Mutating a nanobody against a putative redox protein

The target, a putative regulator of disulfide bond formation from Gammaproteobacteria, has this sequence, possibly a single domain: MSKDNANYDLDARNLRCPLPLLKTKMMLSSMKDREILKVVATDSGSYRDIPAFIKSSVHNLISVIFYEDTHEYEFLIEKKDIDNS

The starting binder is a nanobody: EVQLVESGGGLVQAGESLRLSCAASGSDDIILVMGWYRQPPGKQREGVAAINKLGRPSYAESVKGRFAISKANAKNTVYLQMNSLRPEDTAVYYCKVEMLFGDYWGQGTQVTVSS

Predicted starting complex, target first:
């Protein structure tokens, strides 16, 4: 909530697995290189599923934060185009 | 269930062209991204080109201006037109299809560019 430098926000609160992951995949597929996506989810399965997806992709997981007071998981993801070495 | 059929590889001389194709079948899932990766001899697999559902392509810097990715939505097929080939383009080329519910890889096709 305090640091919001994302180009896009995806509100996946109150969605059950696998919907937060699926919406994340859909957003990233249409985004441009280096754009930042912020995803907020409440389903605990997303804490495992979204980082796992990003690790198997070319994209960069900038941060994962759990907000204890709201029981929200926040993911900040950088879109990477295919190979930029 | 999901099947990716790659074709179009082979042996060519530097400066020549090849066209790769990859057809996806066996699923009703939504295709989000189709692309090509390559693994040069003794090196890690690297991305080459991808095209998203909206038709926006992206390319590795080493192939920009030489390679062109396109797709035929009615056939669930992605193409890679490889022009002005160089010996350093020699690799096994893999098709990758990202679907909403899963990601899939082709078996690979060899491209060899001789000087």
């Amino acid at each position: 909530m305090s640091k919001d430098n994302a180009n896009y926000d995806l509100d996946a609160r109150n969605l059950r697995c696998p919907l937060p992951l699926l919406k994340t995949k859909m957003m990233l597929s249409s985004m441009k290189d280096r754009e930042i996506l912020k995803v907020v989810a409440t389903d605990s399965g997303s804490y495992r599923d979204i980082p796992a997806f990003i690790k198997s992709s070319v994209h960069n997981l900038i941060s994962v934060i759990f907000y204890e007071d709201t029981h929200e998981y926040e993911f900040l993801i950088e879109k990477k185009d295919i190979d930029n070495s | 269930e999901v099947q990716l059929v790659e074709s179009g590889g082979g042996l060519v001389q530097a400066g020549e062209s090849l066209r790769l194709s990859c057809a996806a079948s066996g699923s009703d899932d939504i295709i989000l991204v189709m692309g090509w990766y390559r693994q040069p001899p003794g090196k890690q697999r690297e991305g080459v080109a991808a095209i998203n559902k909206l038709g926006r392509p992206s390319y590795a810097e080493s192939v920009k201006g030489r390679f062109a990715i396109s797709k035929a939505n009615a056939k669930n097929t992605v193409y890679l037109q490889m022009n002005s080939l160089r010996p350093e383009d020699t690799a096994v080329y893999y098709c990758k299809v990202e679907m909403l519910f899963g990601d899939y890889w082709g078996q690979g096709t060899q491209v060899t560019v001789s000087s």

The site centers on the target's helical residues Leu21, Leu22, Lys25, Met26, Ser29 and Ser30, with Cys17 and Pro18 in an adjoining loop. Target Asp49 and Phe53 lie on another helical stretch, and Asp81, Ile82 and Asp83 in the tail. Initially, the binder's CDR1 and CDR3 loops meet the region around target Lys25, while CDR2 reaches target Ser29, Ser30 and Asp81.

All structures and binding effects here are computed and would need experiments to confirm them. Numbering is sequential along each chain rather than by an antibody scheme. Mutations are always in the binder, and each design is built on the template, meaning the best design so far.

1. Binding is evaluated for Asn52→Ser, Lys96→Gln, Glu98→Ser and Phe101→Val, which are predicted to hurt it greatly. In the template, CDR2's Asn52 hydrogen-bonds to the backbone of target Ser29. In CDR3, Glu98 and Phe101 rest against target Lys25 and Leu22 respectively, and Lys96 has no consistent partner. No reliable pose emerges, perhaps because the contacting side chains all shrink.

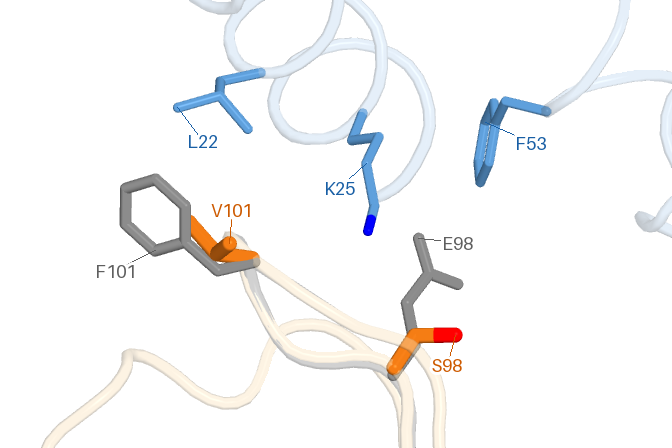
Phe101→Val and Glu98→Ser near target Leu22, Lys25 and Phe53, with old side chains gray, new ones orange and target residues blue. Only one of the repeated predictions is pictured each time, with dashes for its possible hydrogen bonds; the text goes by what most predictions agree on, which may be fewer bonds.

2. This design carries Leu32→Phe, Leu54→Arg, Ser58→Ala and Leu100→Arg, and the predicted verdict is a much impaired binder. Leu32 in CDR1 and Leu100 in CDR3 both lie against target Met26, while CDR2's Leu54 grazes target Ser30 and Ser58 meets target Asp81. The variant cannot be placed confidently. Arginine's charge may suit the oily Leu22 and Met26 patch of the target poorly.

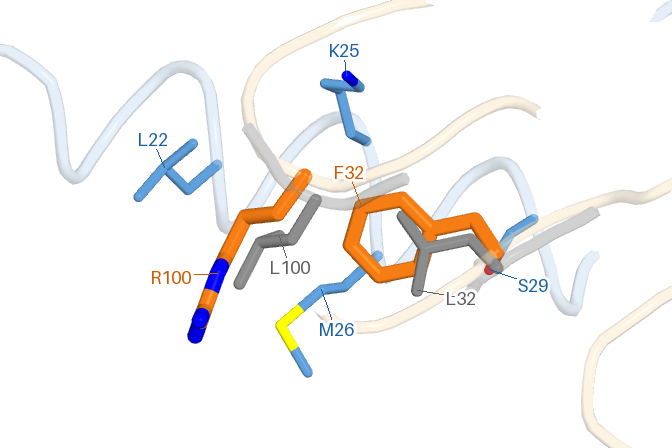
Leu32→Phe and Leu100→Arg, laid onto the template's pose, near target Leu22, Lys25, Met26 and Ser29.

3. Next to the template, the Arg56→Tyr, Ser58→Tyr variant is predicted to bind far worse. Arg56 in CDR2 hydrogen-bonds to the backbone of target Ser30 and leans on target Lys32. A rigid ring may be unable to replace that flexible donor, but without a trustworthy pose, crowding at position 58 is equally possible.

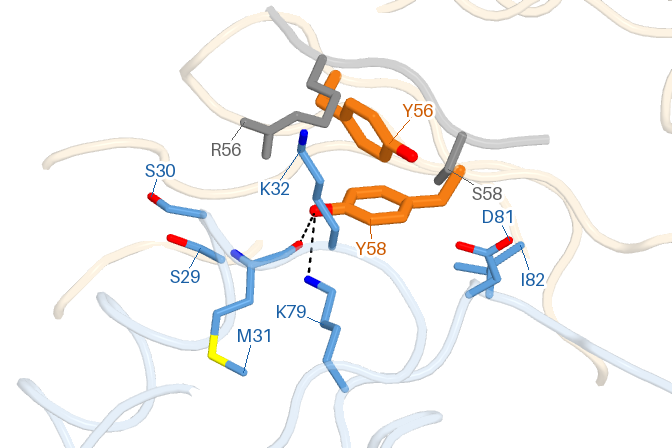
Ser58→Tyr and Arg56→Tyr near target Ser30, Lys32, Asp81 and Ile82.

4. Leu32→Ile, Ala50→Ser, Leu54→Gln and Leu100→Val are evaluated together and predicted to help binding. Ile32 still covers target Lys25 and Met26. Val100 gives up target Met26 but keeps Leu22 and the backbone hydrogen bond to Lys25. In CDR2, Ser50 and Gln54 make only glancing contact, but Asn52 now packs against target Ser29, Lys53 reaches target Met26, and Arg56 adds a bond to the Ser29 backbone.

Some packing by the binder's Val33, Ser58 and Phe101 is lost. The compact, β-branched side chains may let CDR2 settle closer, though no mutation can be credited alone. All four carry forward as the new template.

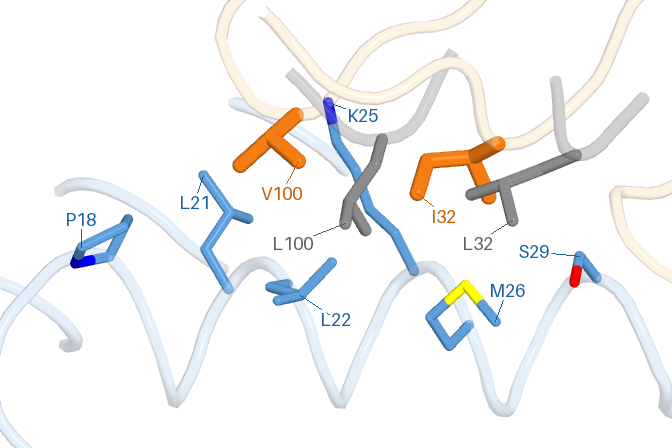
Leu100→Val and Leu32→Ile near target Leu21, Leu22, Lys25 and Met26.

5. For Ile32→Leu, Lys53→Ile, Glu98→Asp and Phe101→Tyr, the computed verdict is a severely impaired binder. In the template, Ile32 and Lys53 share target Met26, Glu98 lies along target Lys25 and Phe53, and Phe101 sits on target Pro18. No dependable pose remains, so these mostly conservative swaps cannot be judged separately.

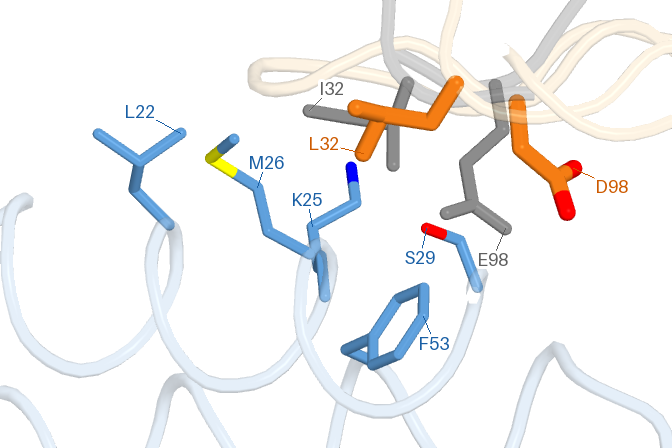
Ile32→Leu and Glu98→Asp near target Lys25, Met26 and Phe53.

6. Compared with the template, the Tyr59→Glu, Glu98→Val variant is expected to bind much worse. Tyr59 in CDR2 only brushes target Ile82 and Asp83, whereas Glu98 packs by target Lys25 and Phe53. The pose becomes uncertain. Valine lacks both the reach and the negative charge of glutamate, making it the likelier cause.

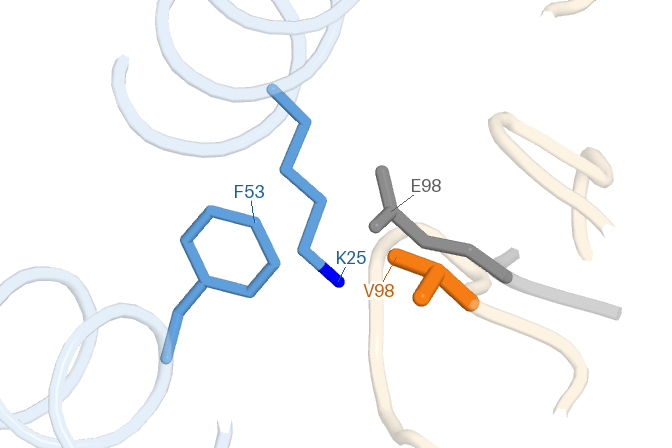
Glu98→Val near target Lys25 and Phe53.

7. Binding is evaluated for Arg56→Lys, Tyr59→Met, Met99→Asp and Phe101→Ile, which hurt it badly in the prediction. Arg56 hydrogen-bonds to the backbone of target Ser29, Ser30 and Met31, while Lys56 merely skims the surface, suggesting that charge cannot substitute for arginine's broad guanidinium group. Ile101 loosens the contact with target Pro18. Met59 stays peripheral, and CDR3's Asp99 keeps its backbone bond to target Lys25.

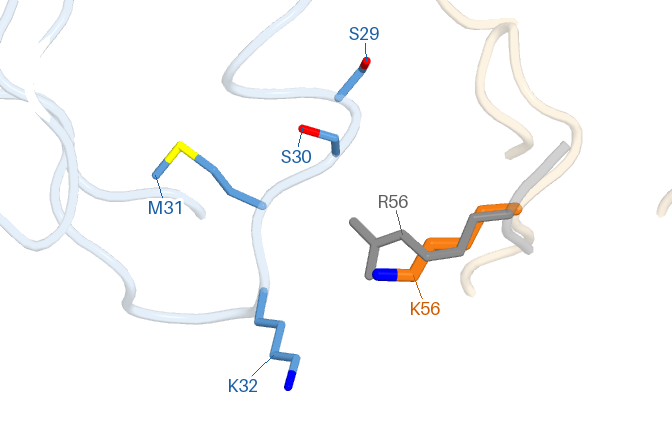
Arg56→Lys near target Ser29, Ser30, Met31 and Lys32.

8. This design carries Ser58→Asp and Phe101→Trp, and the predicted verdict is an improved binder. Where Phe101 rests on target Pro18, the larger indole spreads across Cys17, Pro18 and Leu21, plausibly burying more nonpolar surface. Ser58 only grazes the target's tail, but Asp58 packs against Asp81 and Ile82 and hydrogen-bonds to the Ile82 backbone. Any repulsion from target Asp81 is apparently outweighed. Both mutations join the template.

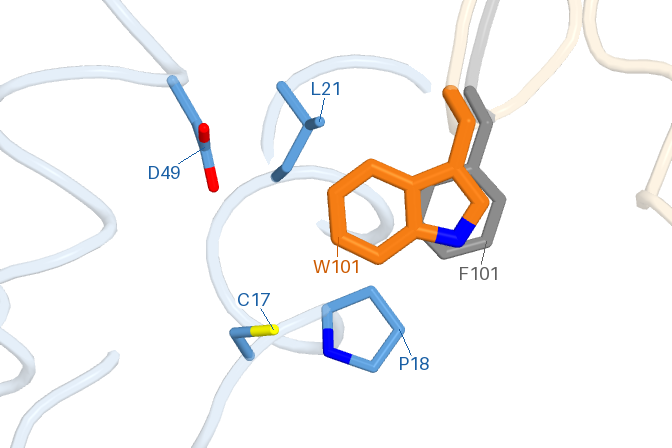
Phe101→Trp near target Cys17, Pro18, Leu21 and Asp49.

9. Against the template, the Asn52→Thr, Arg56→Leu, Glu98→Trp, Val100→Leu variant is predicted to bind far worse. The mutations alter the side chains that hydrogen-bond around target Ser29 and add bulk beside target Lys25, Phe53, Leu21 and Leu22. No convincing pose results, perhaps because both CDR2 and CDR3 are disturbed.

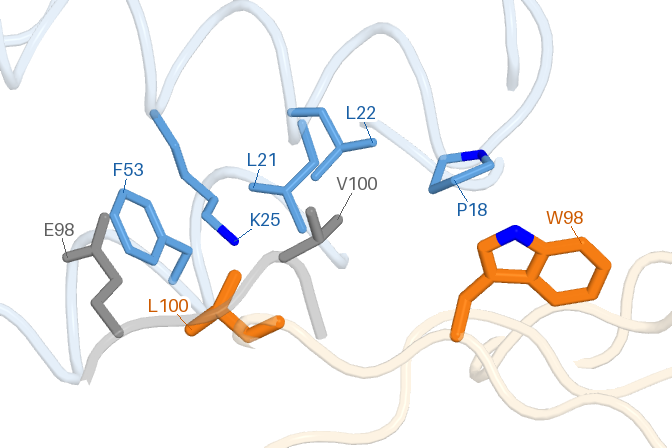
Val100→Leu and Glu98→Trp near target Leu21, Leu22, Lys25 and Phe53.

10. Ser50→Ala and Asp58→Asn are evaluated and predicted to hurt binding. Position 50 just touches target Ile82 either way. Asn58 keeps the packing and removes the like-charge pairing with target Asp81, but loses the bond to the Ile82 backbone. That bond may matter more than the repulsion, although Ser50 could also contribute. A salt bridge from the binder's Asp103 to target Lys25 does not compensate.

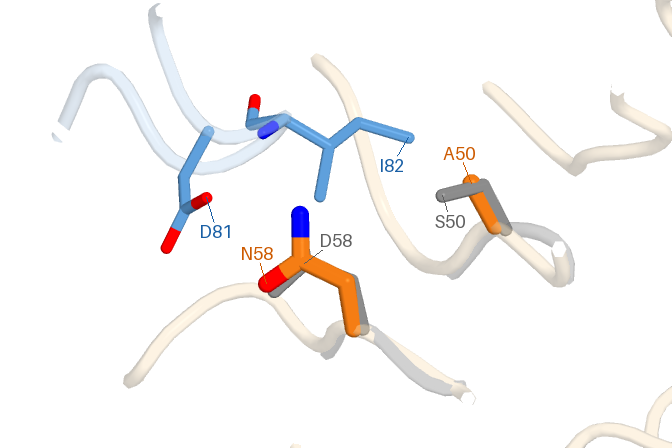
Asp58→Asn and Ser50→Ala near target Asp81 and Ile82.

11. For Met99→Leu with Val100→Leu, the computed verdict is a greatly impaired binder. Both positions keep their backbone bonds to target Lys25, and Leu100 even extends to target Pro18, but Glu98 loses target Phe53. The leucines may shift CDR3, though the contacts hardly explain so large a drop.

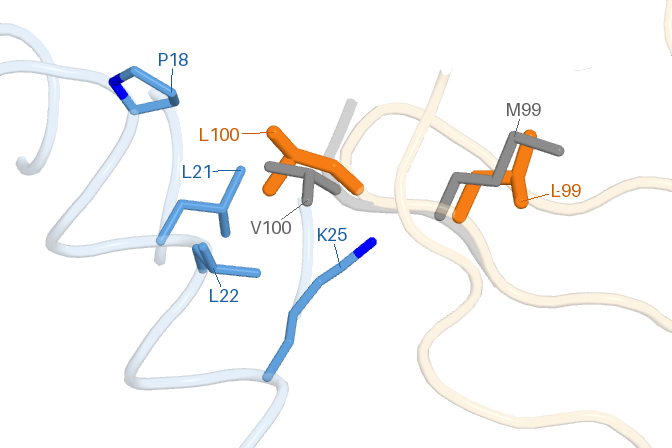
Val100→Leu and Met99→Leu near target Pro18, Leu21, Leu22 and Lys25.

12. Next to the template, the Arg56→Asn, Glu98→Asp variant is expected to bind much worse. Neither replacement holds a lasting contact, so the bonds to target Ser29 through Met31 and the packing on target Lys25 and Phe53 disappear. Asp58 also slips off target Ile82. Both side chains remain polar but seem too short.

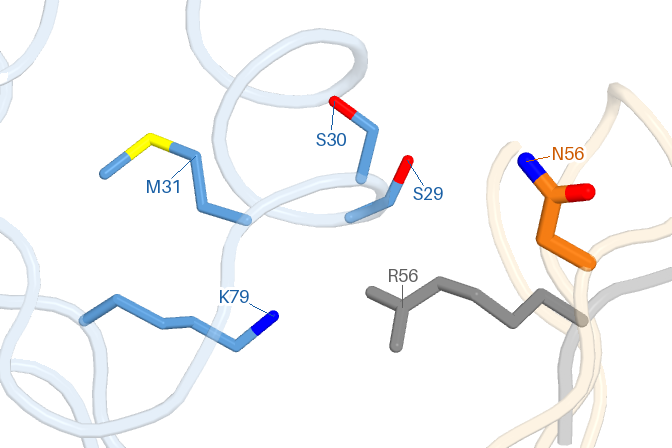
Arg56→Asn near target Ser29, Ser30, Met31 and Lys79.

13. Binding is evaluated for Asp58→Ser and Val100→Leu, which are predicted to hurt it sharply. Ser58 retains the hydrogen bond to target Ile82 but not the packing. Leu100 trades target Leu21 for Met26 and loses its backbone bond to Lys25. Lys53 leaves target Met26, and Trp101 moves off target Cys17 and Leu21 to meet Leu22. The longer leucine may be displacing its neighbors.

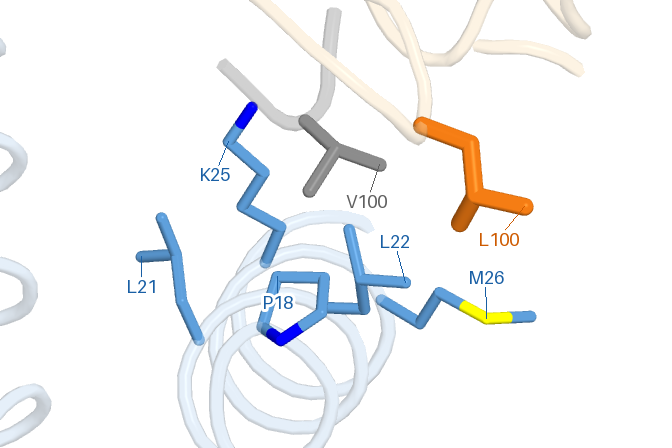
Val100→Leu near target Leu21, Leu22, Lys25 and Met26.

14. This design carries Ile30→Val and Tyr59→Glu, and the predicted verdict is a roughly equivalent binder, so the template stays. Shortening Ile30 in CDR1 removes its contact with target Leu22, while position 59 still only skirts target Ile82. Both look peripheral, which supports suspecting Glu98→Val in design 6.

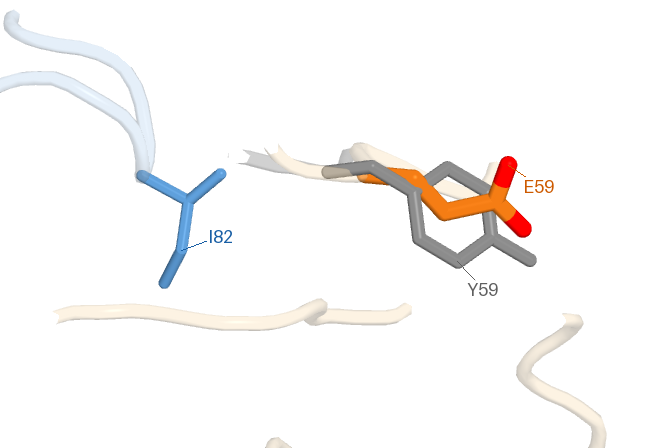
Tyr59→Glu near target Ile82.

15. Compared with the template, the Ile30→Trp, Met99→Asp variant is modelled as binding far worse. Trp30 reaches target Pro18 as well as Leu22, and Asp99 keeps the backbone bond to target Lys25. Glu98 forms a salt bridge with that lysine but leaves target Phe53, and Lys53 loses target Met26. The bulky ring or the new charge may unsettle the loops.

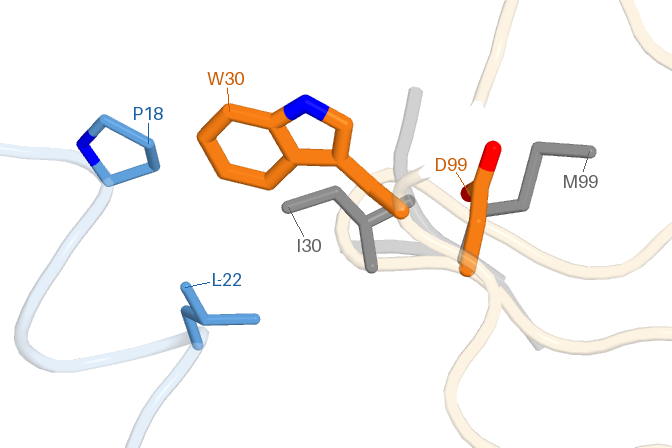
Ile30→Trp and Met99→Asp near target Pro18 and Leu22.

16. Ser50→Thr, Tyr59→Asn, Met99→Arg and Trp101→Pro are evaluated and predicted to hurt binding greatly. Positions 50 and 59 remain marginal, and Arg99 keeps its backbone bond. Pro101, however, abandons the packing on target Cys17, Pro18 and Leu21, while Glu98's packing and Val100's bond to target Lys25 vanish. Proline probably both uncovers the patch and reshapes CDR3.

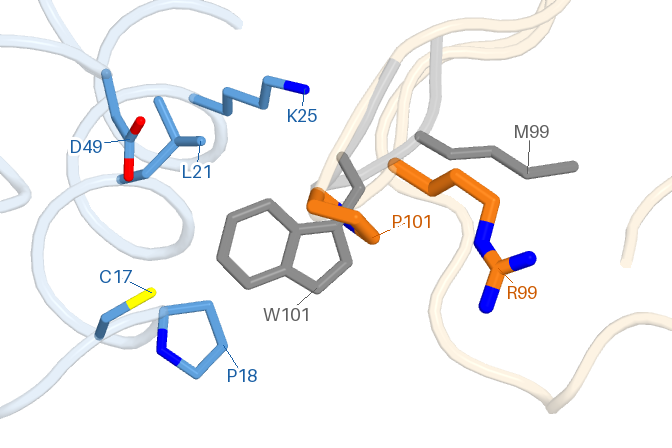
Trp101→Pro and Met99→Arg near target Cys17, Pro18, Leu21 and Lys25.

17. For Ile32→Leu, Ser50→Ala, Val100→Leu and Trp101→Phe, the computed verdict is a heavily impaired binder. These restore starting residues, and much of the starting arrangement returns, with Leu100 on target Leu22 and Met26, and Phe101 on Leu22. Leu32 and Ala50 keep their partners, but Lys53 leaves target Met26 and Arg56 loses its bond to target Ser30. The fit of CDR2 seems coupled to the other loops.

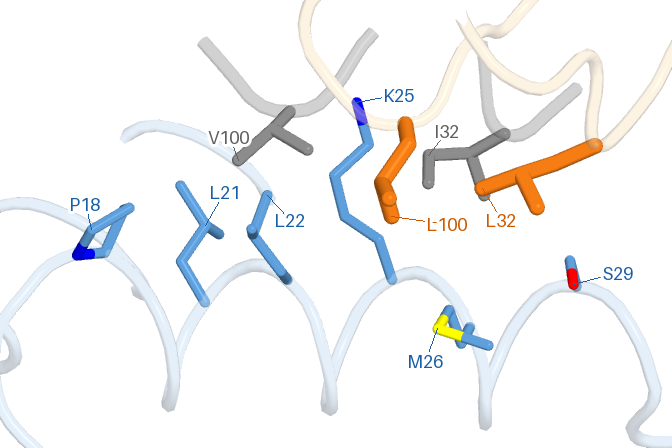
Val100→Leu and Ile32→Leu near target Leu22, Lys25, Met26 and Ser29.

18. Against the template, the Ser50→Ala, Asp58→Ser, Glu98→Asp, Trp101→Phe variant is predicted to bind much worse. Ala50 and Ser58 only graze the target's tail, Asp98 has no stable partner, and Phe101 keeps just target Pro18. Arg56 also loses its bond to target Met31. Smaller side chains appear to loosen the whole interface.

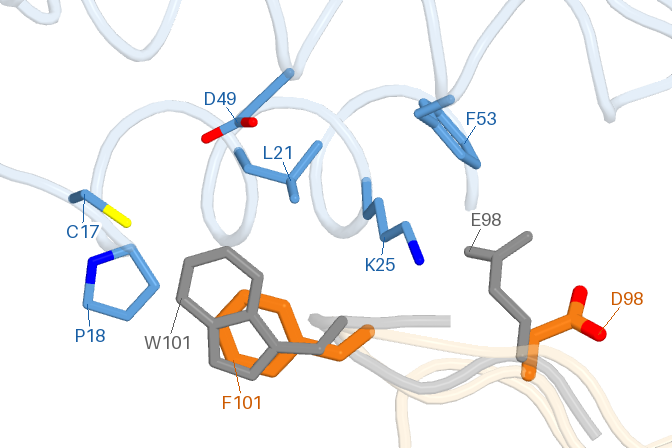
Trp101→Phe and Glu98→Asp near target Cys17, Pro18, Leu21, Lys25 and Phe53.

19. Binding is evaluated for Val33→Ala and Ser50→Glu, which are predicted to hurt it severely. Ala33 in CDR1 gives up a faint contact with target Ser29, and Glu50 still only brushes target Ile82. Glu98 gains a salt bridge to target Lys25 but loses Phe53, while Trp101 reaches target Asp49. These shifts do not clearly account for the size of the loss.

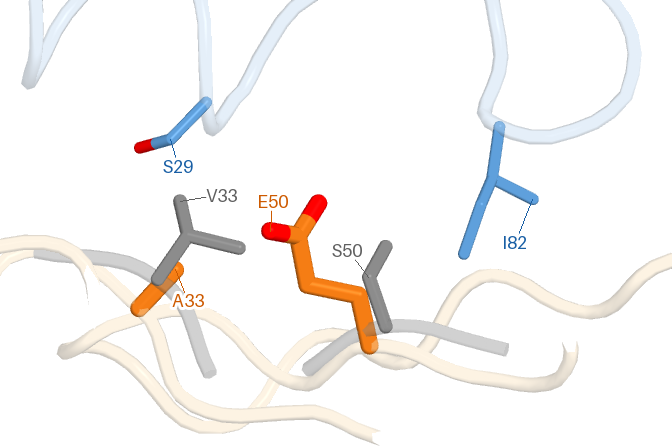
Ser50→Glu and Val33→Ala near target Ser29 and Ile82.

The best overall is design 8, carrying Leu32→Ile, Ala50→Ser, Leu54→Gln, Ser58→Asp, Leu100→Val and Phe101→Trp. It is predicted to bind far better than the start, with a moderately confident interface. Its sequence is: EVQLVESGGGLVQAGESLRLSCAASGSDDIIIVMGWYRQPPGKQREGVASINKQGRPDYAESVKGRFAISKANAKNTVYLQMNSLRPEDTAVYYCKVEMVWGDYWGQGTQVTVSS

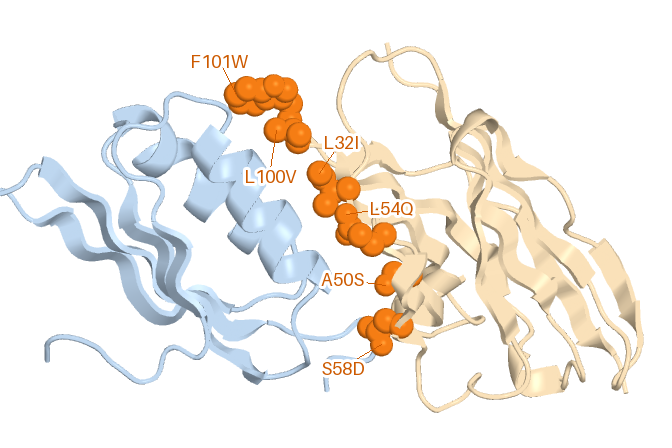
The final complex, with the target pale blue, the binder pale orange and side chains that differ from the start as orange spheres.

What the predictions favor is inferred from combined mutations. Over the target's nonpolar surface, they favor a broad aromatic, Trp101, on Cys17, Pro18 and Leu21, with the compact, β-branched Val100 on Leu21 and Leu22 and Ile32 against Lys25 and Met26. Target Lys25 takes backbone hydrogen bonds from binder positions 99 and 100, and the long Glu98 reaches both it and target Phe53.

In CDR2, the predictions favor Asn52 and Arg56 bonding to the target backbone around Ser29 to Met31, Lys53 lying on target Met26, and Asp58 holding target Ile82 despite the nearby negative charge. The binder's framework adds Tyr37 against target Ile82 and a backbone bond from Glu61 to target Asp83. Valine at 30 and glutamate at 59 appear tolerated.

The predictions argue against replacing Arg56, Glu98 or Met99, shrinking Trp101, or returning to leucine at 100. They also give little reason to chase a salt bridge to target Lys25 at the expense of packing, since designs that gain one still fare worse.